The target is a bacterial response regulator transcription factor, possibly a single domain of it.

Target sequence: MTRLLLLDDERVNGELLKLSLEMDGYTVTLCPGLSHARAAITADVSAFIIDHYLGQGETGLELLQEIRQGQTAAAPDSFVIVTSGDDRREEEALASGANMFLLKPFSPLKLSESIHQHLASSS

Starting binder sequence: NNLLNKKFKKLTKKEKKKYRKKFKKIYKEIKKLVKAFKDEPQILVVLEFLLEKISDILKYGVTDDAEVKVKPLEKIIKILDKALQ

This is the structural model for those sequences.
Amino acid sequence: MTRLLLLDDERVNGELLKLSLEMDGYTVTLCPGLSHARAAITADVSAFIIDHYLGQGETGLELLQEIRQGQTAAAPDSFVIVTSGDDRREEEALASGANMFLLKPFSPLKLSESIHQHLASSS
Amino acid sequence: NNLLNKKFKKLTKKEKKKYRKKFKKIYKEIKKLVKAFKDEPQILVVLEFLLEKISDILKYGVTDDAEVKVKPLEKIIKILDKALQ
């Protein structure tokens, strides 16, 4: 069972993405904010889907940077997808160490295929 | 892998017909929600994805894991209905 962590502060969107991923066979931990995500990370999370904008001036890039710096239970080289409605965030996300950027609106199929492709290429 | 060891009990023909009716009802509710969330592109894309998945179930037949699929779908409809109030 592949575990995913989804960081999204918009409840309706987060629950919909969680459901779509669960229908494709993933186990999804939905976190509405940085504090929840920090508390929820375990070493067995296979991929992270992190919304860039989290409200109140917070960004998902904070969590990404914590992962890359070894400050969480996750492997520093964990697979991280950053999502945003603003395509100007792509360069920043990749420079911060994201493996992939998805511009909203994106298909749940595209998201699931991206995760699957990564997991299939891992040894 | 955390795949559960539980096995889905084989559904009878009568039970599959009951779940098929539930999936048809869910499909209709999600179609209404598509109209209600017309100004929310990411929500719409996910709702259309769910309609496609349900359409496949109705086309190819209900499988023994039907309850596992129906419960989360019913939950999401309640969440979306509440968000519209």

All structures and binding changes here come from computational prediction, not from experiment.

The F49N variant shows better predicted binding. In the binder's second helix, F49 lies against target S20, P108 and L109, whereas the smaller, polar N49 keeps only P108. The binder settles into a different position, its N-terminus reaching target H116 and L119 while contacts with V12, E15 and L19 thin out. The ring may have been too bulky here, though the movement makes the cause hard to isolate. This variant becomes the parent sequence.

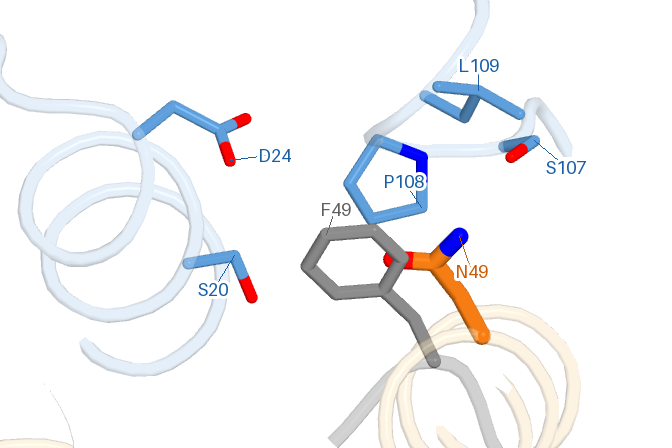
F49N near target S20, P108 and L109, with the old side chain gray, the new one orange and target residues blue. These views use one predicted model apiece and draw its polar contacts as dashes; only those that persist from model to model count as bonds in the text.

For this binder, V45S is predicted to be binding-neutral. V45, in the second helix, rests against target P105 and S107; serine instead hydrogen-bonds to the backbone of F106. The polar bond may offset the lost packing. The parent sequence keeps V45.

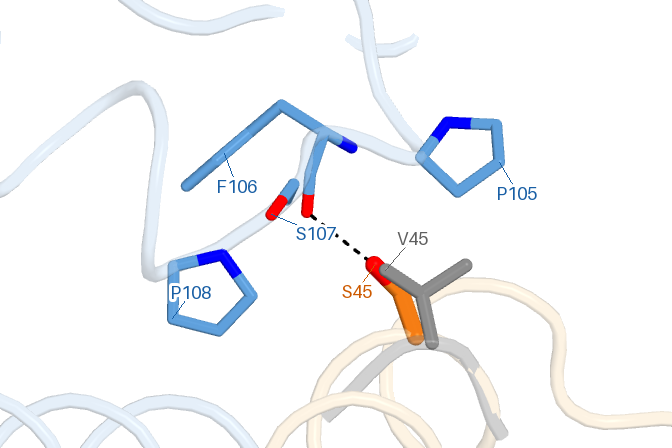
V45S beside target P105, F106 and S107.

Q42K on the target: a probable wash, by prediction. Q42, also in the second helix, touches target P105 and F106 and hydrogen-bonds to the F106 backbone. Lysine trades these for a salt bridge with target E10 and contact with N13 and K104. Repulsion from K104 plausibly helps cancel the gain, and the edit is dropped.

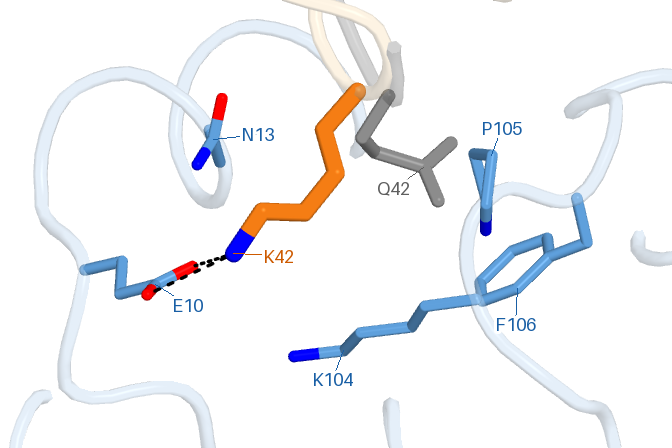
Q42K among target E10, N13, K104 and F106.

Q42N, compared with the parent sequence, produces equivalent computed binding. The shorter amide loses the backbone hydrogen bond and only grazes target N13, K104 and P105, while binder V45 picks up F106. Both edits at 42 suggest that this bond is dispensable. Q42 stays.

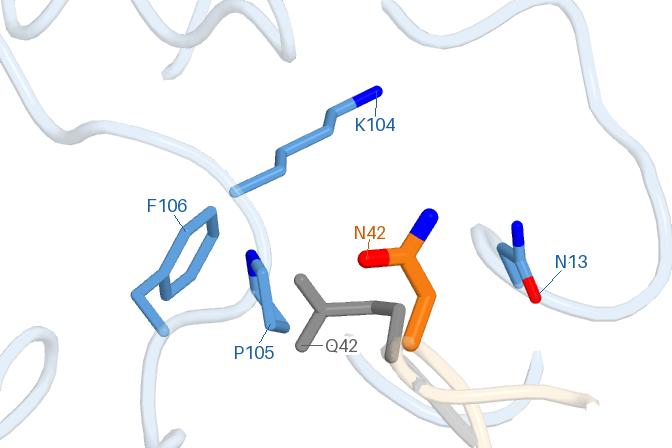
Q42N near target N13, K104, P105 and F106.

From what the model says, L3V likely has no effect on binding. L3, in the binder's N-terminal loop, contacts target T2, Y26, H116 and L119, while valine merely brushes D24. The leucine's contacts apparently add little, and the parent sequence is unchanged.

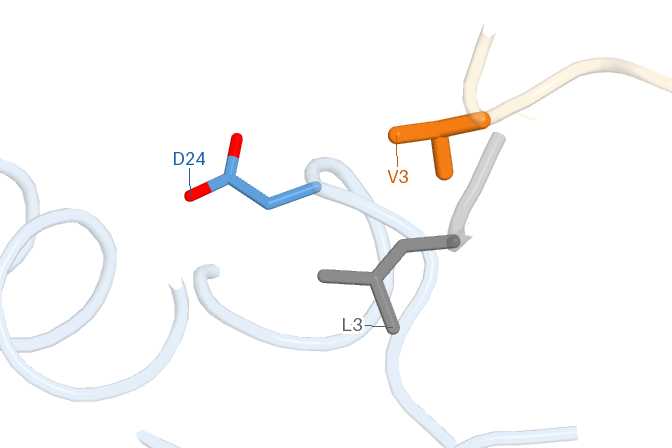
L3V near target D24, with the old binder overlaid on the new pose.

Following K53R, the modelled complex is equally stable. Lysine and arginine at this second-helix position both form a salt bridge with target D24, so either long, positive side chain seems to serve. K53 is retained.

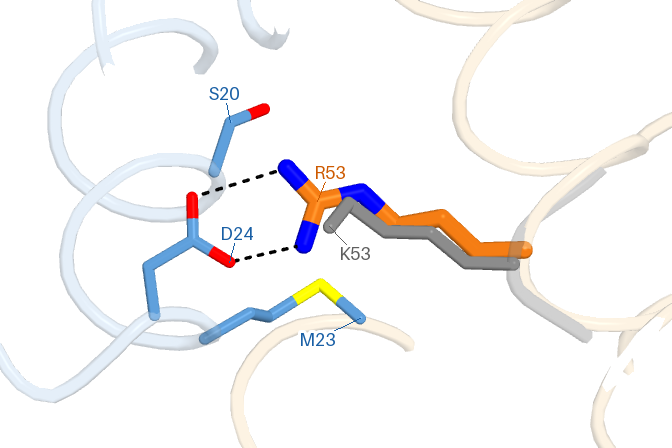
K53R with target S20, M23 and D24.

The I43Q variant shows unchanged predicted binding. I43, in the second helix, sits against target L16. Glutamine keeps that contact and extends to V12 and N13, and binder L47 also meets L16. Its methylene groups may stand in for isoleucine while its amide suits the more polar surroundings of N13. The edit is not kept.

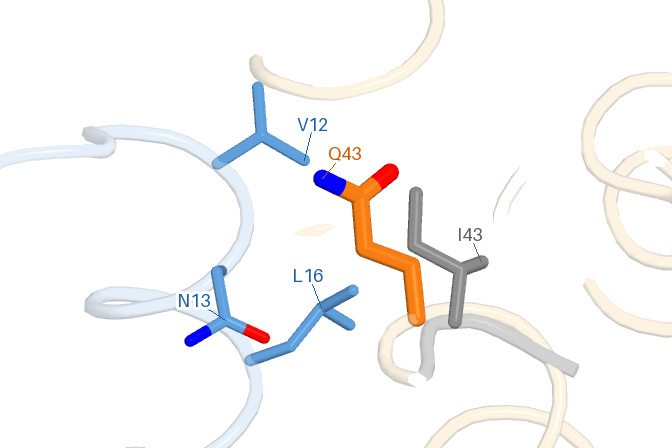
I43Q beside target V12, N13 and L16.

For this binder, I76L is predicted to hinder binding. I76, in the third helix, lies against target L16 and L19. Leucine keeps both and adds E15, and binder N49 gains a hydrogen bond to target S20, so the contacts alone do not explain the decline. Isoleucine's branching close to the backbone may simply fit better. I76 stays.

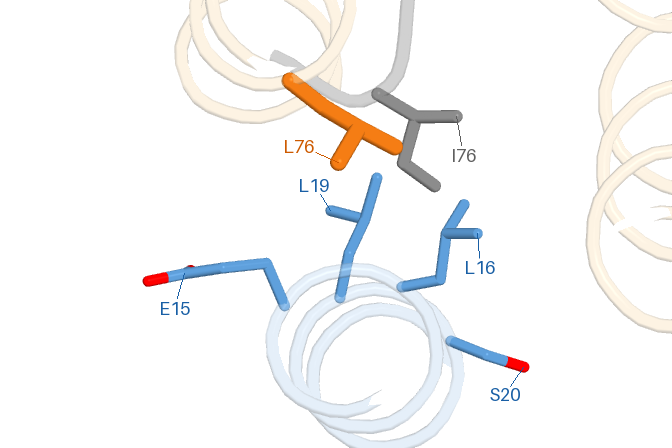
I76L against target E15, L16 and L19.

K6N on the target: computed to be a probable wash. K6, in the binder's N-terminal loop, only skims target G25, and asparagine makes no lasting contact. Binder N1 and L3 also let go of target H116 and L119 at no apparent cost, suggesting that this end of the binder is peripheral. The parent sequence stands.

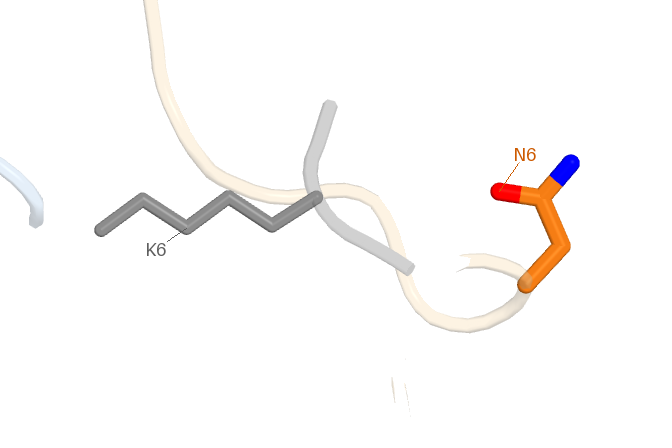
K6N, with the old binder overlaid on the new pose and no target residue near enough to draw.

I76Y, set against the parent sequence, produces much looser predicted binding. Tyrosine retains isoleucine's contacts with target L16 and L19, adds E15 and hydrogen-bonds to the L16 backbone. Together with the leucine result, this suggests a site that is particular about shape, where a large polar ring fits especially poorly despite the extra bond. The edit is discarded.

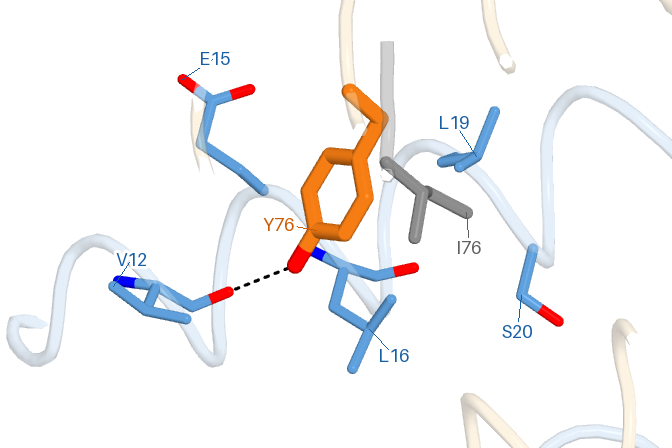
I76Y with target V12, E15, L16, L19 and S20.

According to the model, L80F likely diminishes binding by a wide margin. L80, in the third helix, touches target L16. Phenylalanine reaches V12 as well, and binder I43, L47 and L50 gain hydrophobic contacts. These gains do not account for the outcome, but a rigid ring may be hard to accommodate between the helices. L80 is retained.

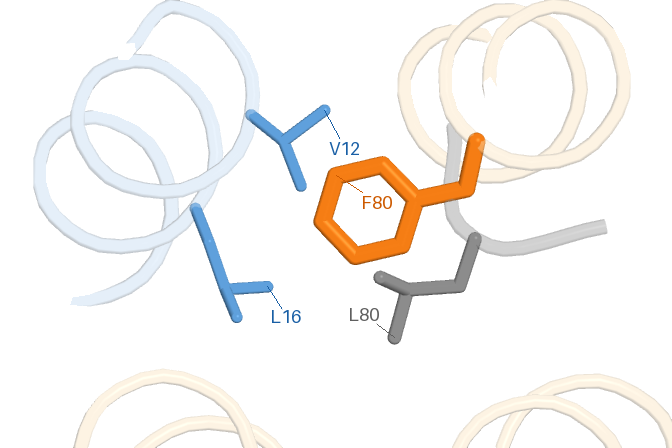
L80F beside target V12 and L16.

Following N49A, the complex is predicted to be equally stable. Asparagine touches target P108, and alanine touches both P108 and L109. Since alanine does as well without an amide, the earlier gain at this position probably comes from shedding the phenylalanine ring rather than from adding polarity. The parent sequence keeps N49.

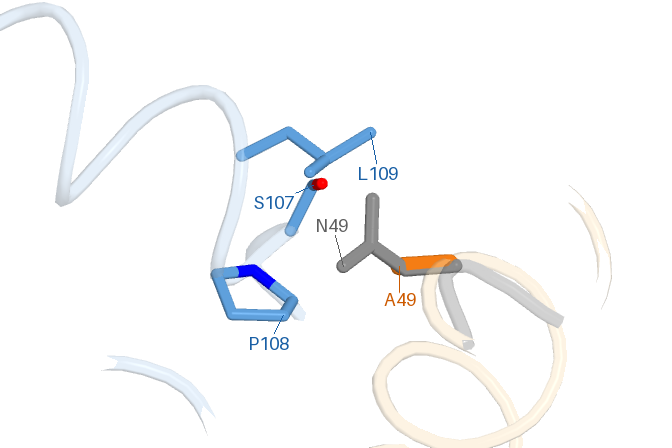
N49A near target S107, P108 and L109.

The L3H variant shows unchanged computed binding. Histidine gives up the leucine's contacts with target T2, Y26, H116 and L119 and finds no consistent partner. As with valine, the binder's loop seems free to leave this patch. The edit is not carried forward.

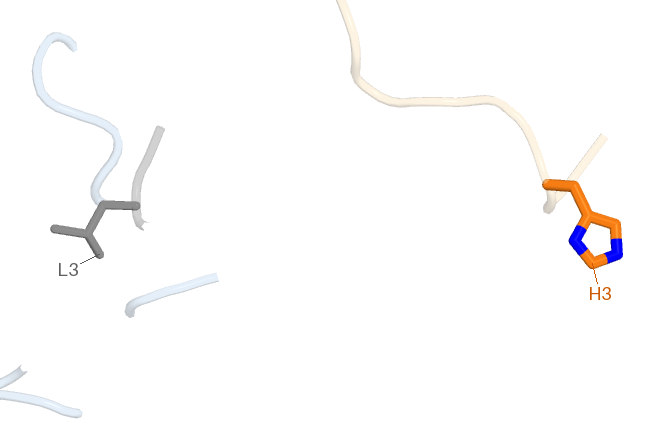
L3H, with the old binder overlaid on the new pose and no target residue within drawing range.

For this binder, I43G is predicted to hinder binding severely. Where isoleucine rests on target L16, glycine makes only glancing contact with N13 and L16. New contacts from binder F37, Q42 and L47 do not compensate. Because glutamine is tolerated, the likely problem is having no side chain to cover L16, perhaps compounded by glycine's tendency to destabilize helices. I43 stays.

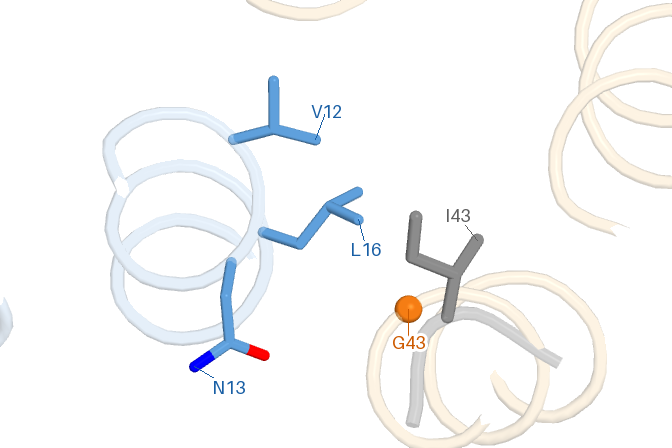
I43G near target V12, N13 and L16.

L3A on the target: a probable wash in the model. Of the leucine's partners, target T2, Y26, H116 and L119, alanine keeps just a faint touch on Y26. Valine, histidine and alanine all point to a binder position that contributes little. The parent sequence is unchanged.

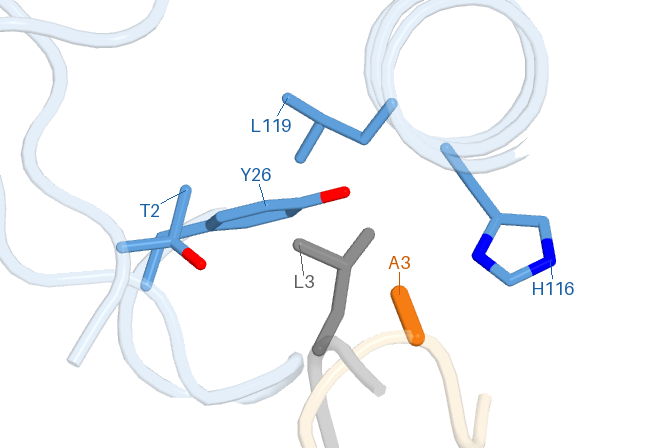
L3A with target T2, Y26, H116 and L119.

L80M, compared with the parent sequence, produces equivalent predicted binding. Methionine keeps the leucine's contact with target L16 and adds V12, the same residues that phenylalanine reaches. The contrast suggests that a flexible chain can adapt to a space that a ring cannot. L80 remains.

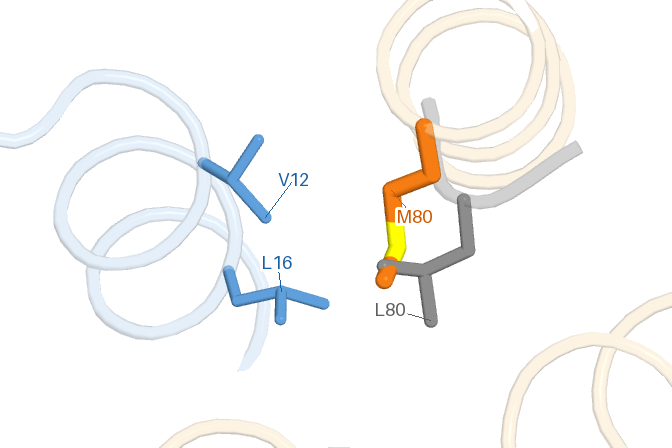
L80M beside target V12 and L16.

From what the model says, P72I likely enhances binding. P72, in the third helix, contacts target L19 and M23; isoleucine keeps both and extends to E22. The branched hydrophobic side chain may cover this part of the target helix more fully, and replacing proline restores a backbone NH that could steady the binder's helix. The edit is carried forward.

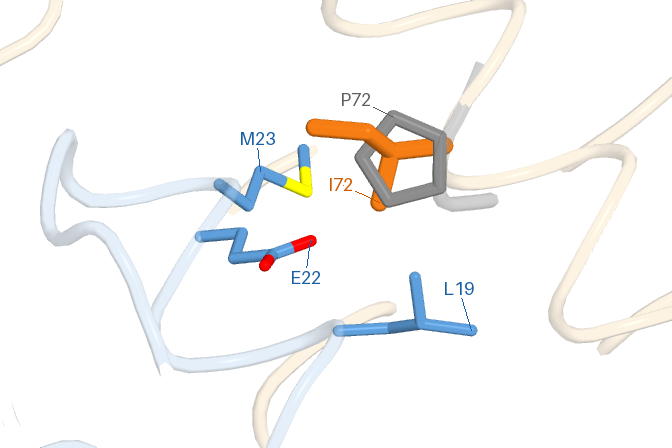
P72I against target L19, E22 and M23.

The best design overall combines F49N and P72I. It is predicted to bind far better than the starting binder, and its interface is modelled with confidence.

Final binder sequence: NNLLNKKFKKLTKKEKKKYRKKFKKIYKEIKKLVKAFKDEPQILVVLENLLEKISDILKYGVTDDAEVKVKILEKIIKILDKALQ

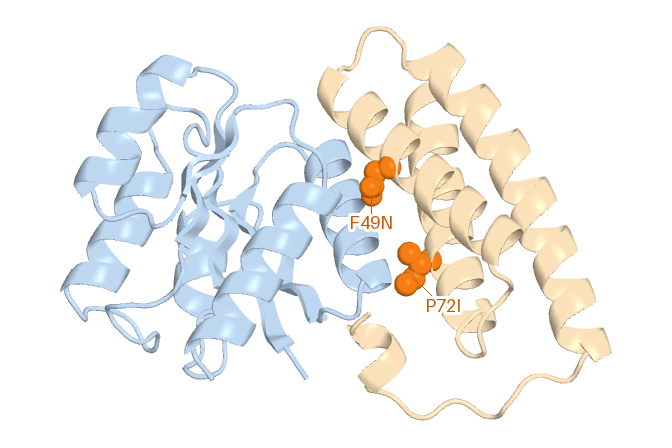
The whole final complex, with the target pale blue, the binder pale orange and the side chains changed by F49N and P72I as orange spheres.

The predictions favor a binder that covers L16, L19 and M23 on the target helix with well-fitted, non-aromatic side chains. On the binder's third helix, that means isoleucine rather than proline at 72, isoleucine at 76, and leucine or methionine at 80. On the second helix, position 43 needs a side chain that reaches target L16, with isoleucine and glutamine both serving. Position 49, beside target P108, favors something small such as asparagine or alanine, and either lysine or arginine at 53 pairs with target D24.

Binder positions 42 and 45, along the target's K104 to S107 loop, accept the polar replacements tried without gaining from them, and loop positions 3 and 6 appear to matter little. The predictions argue against aromatic rings at 49, 76 and 80, glycine at 43, and even the modest change to leucine at 76. On this surface, fit seems to count for more than added contacts.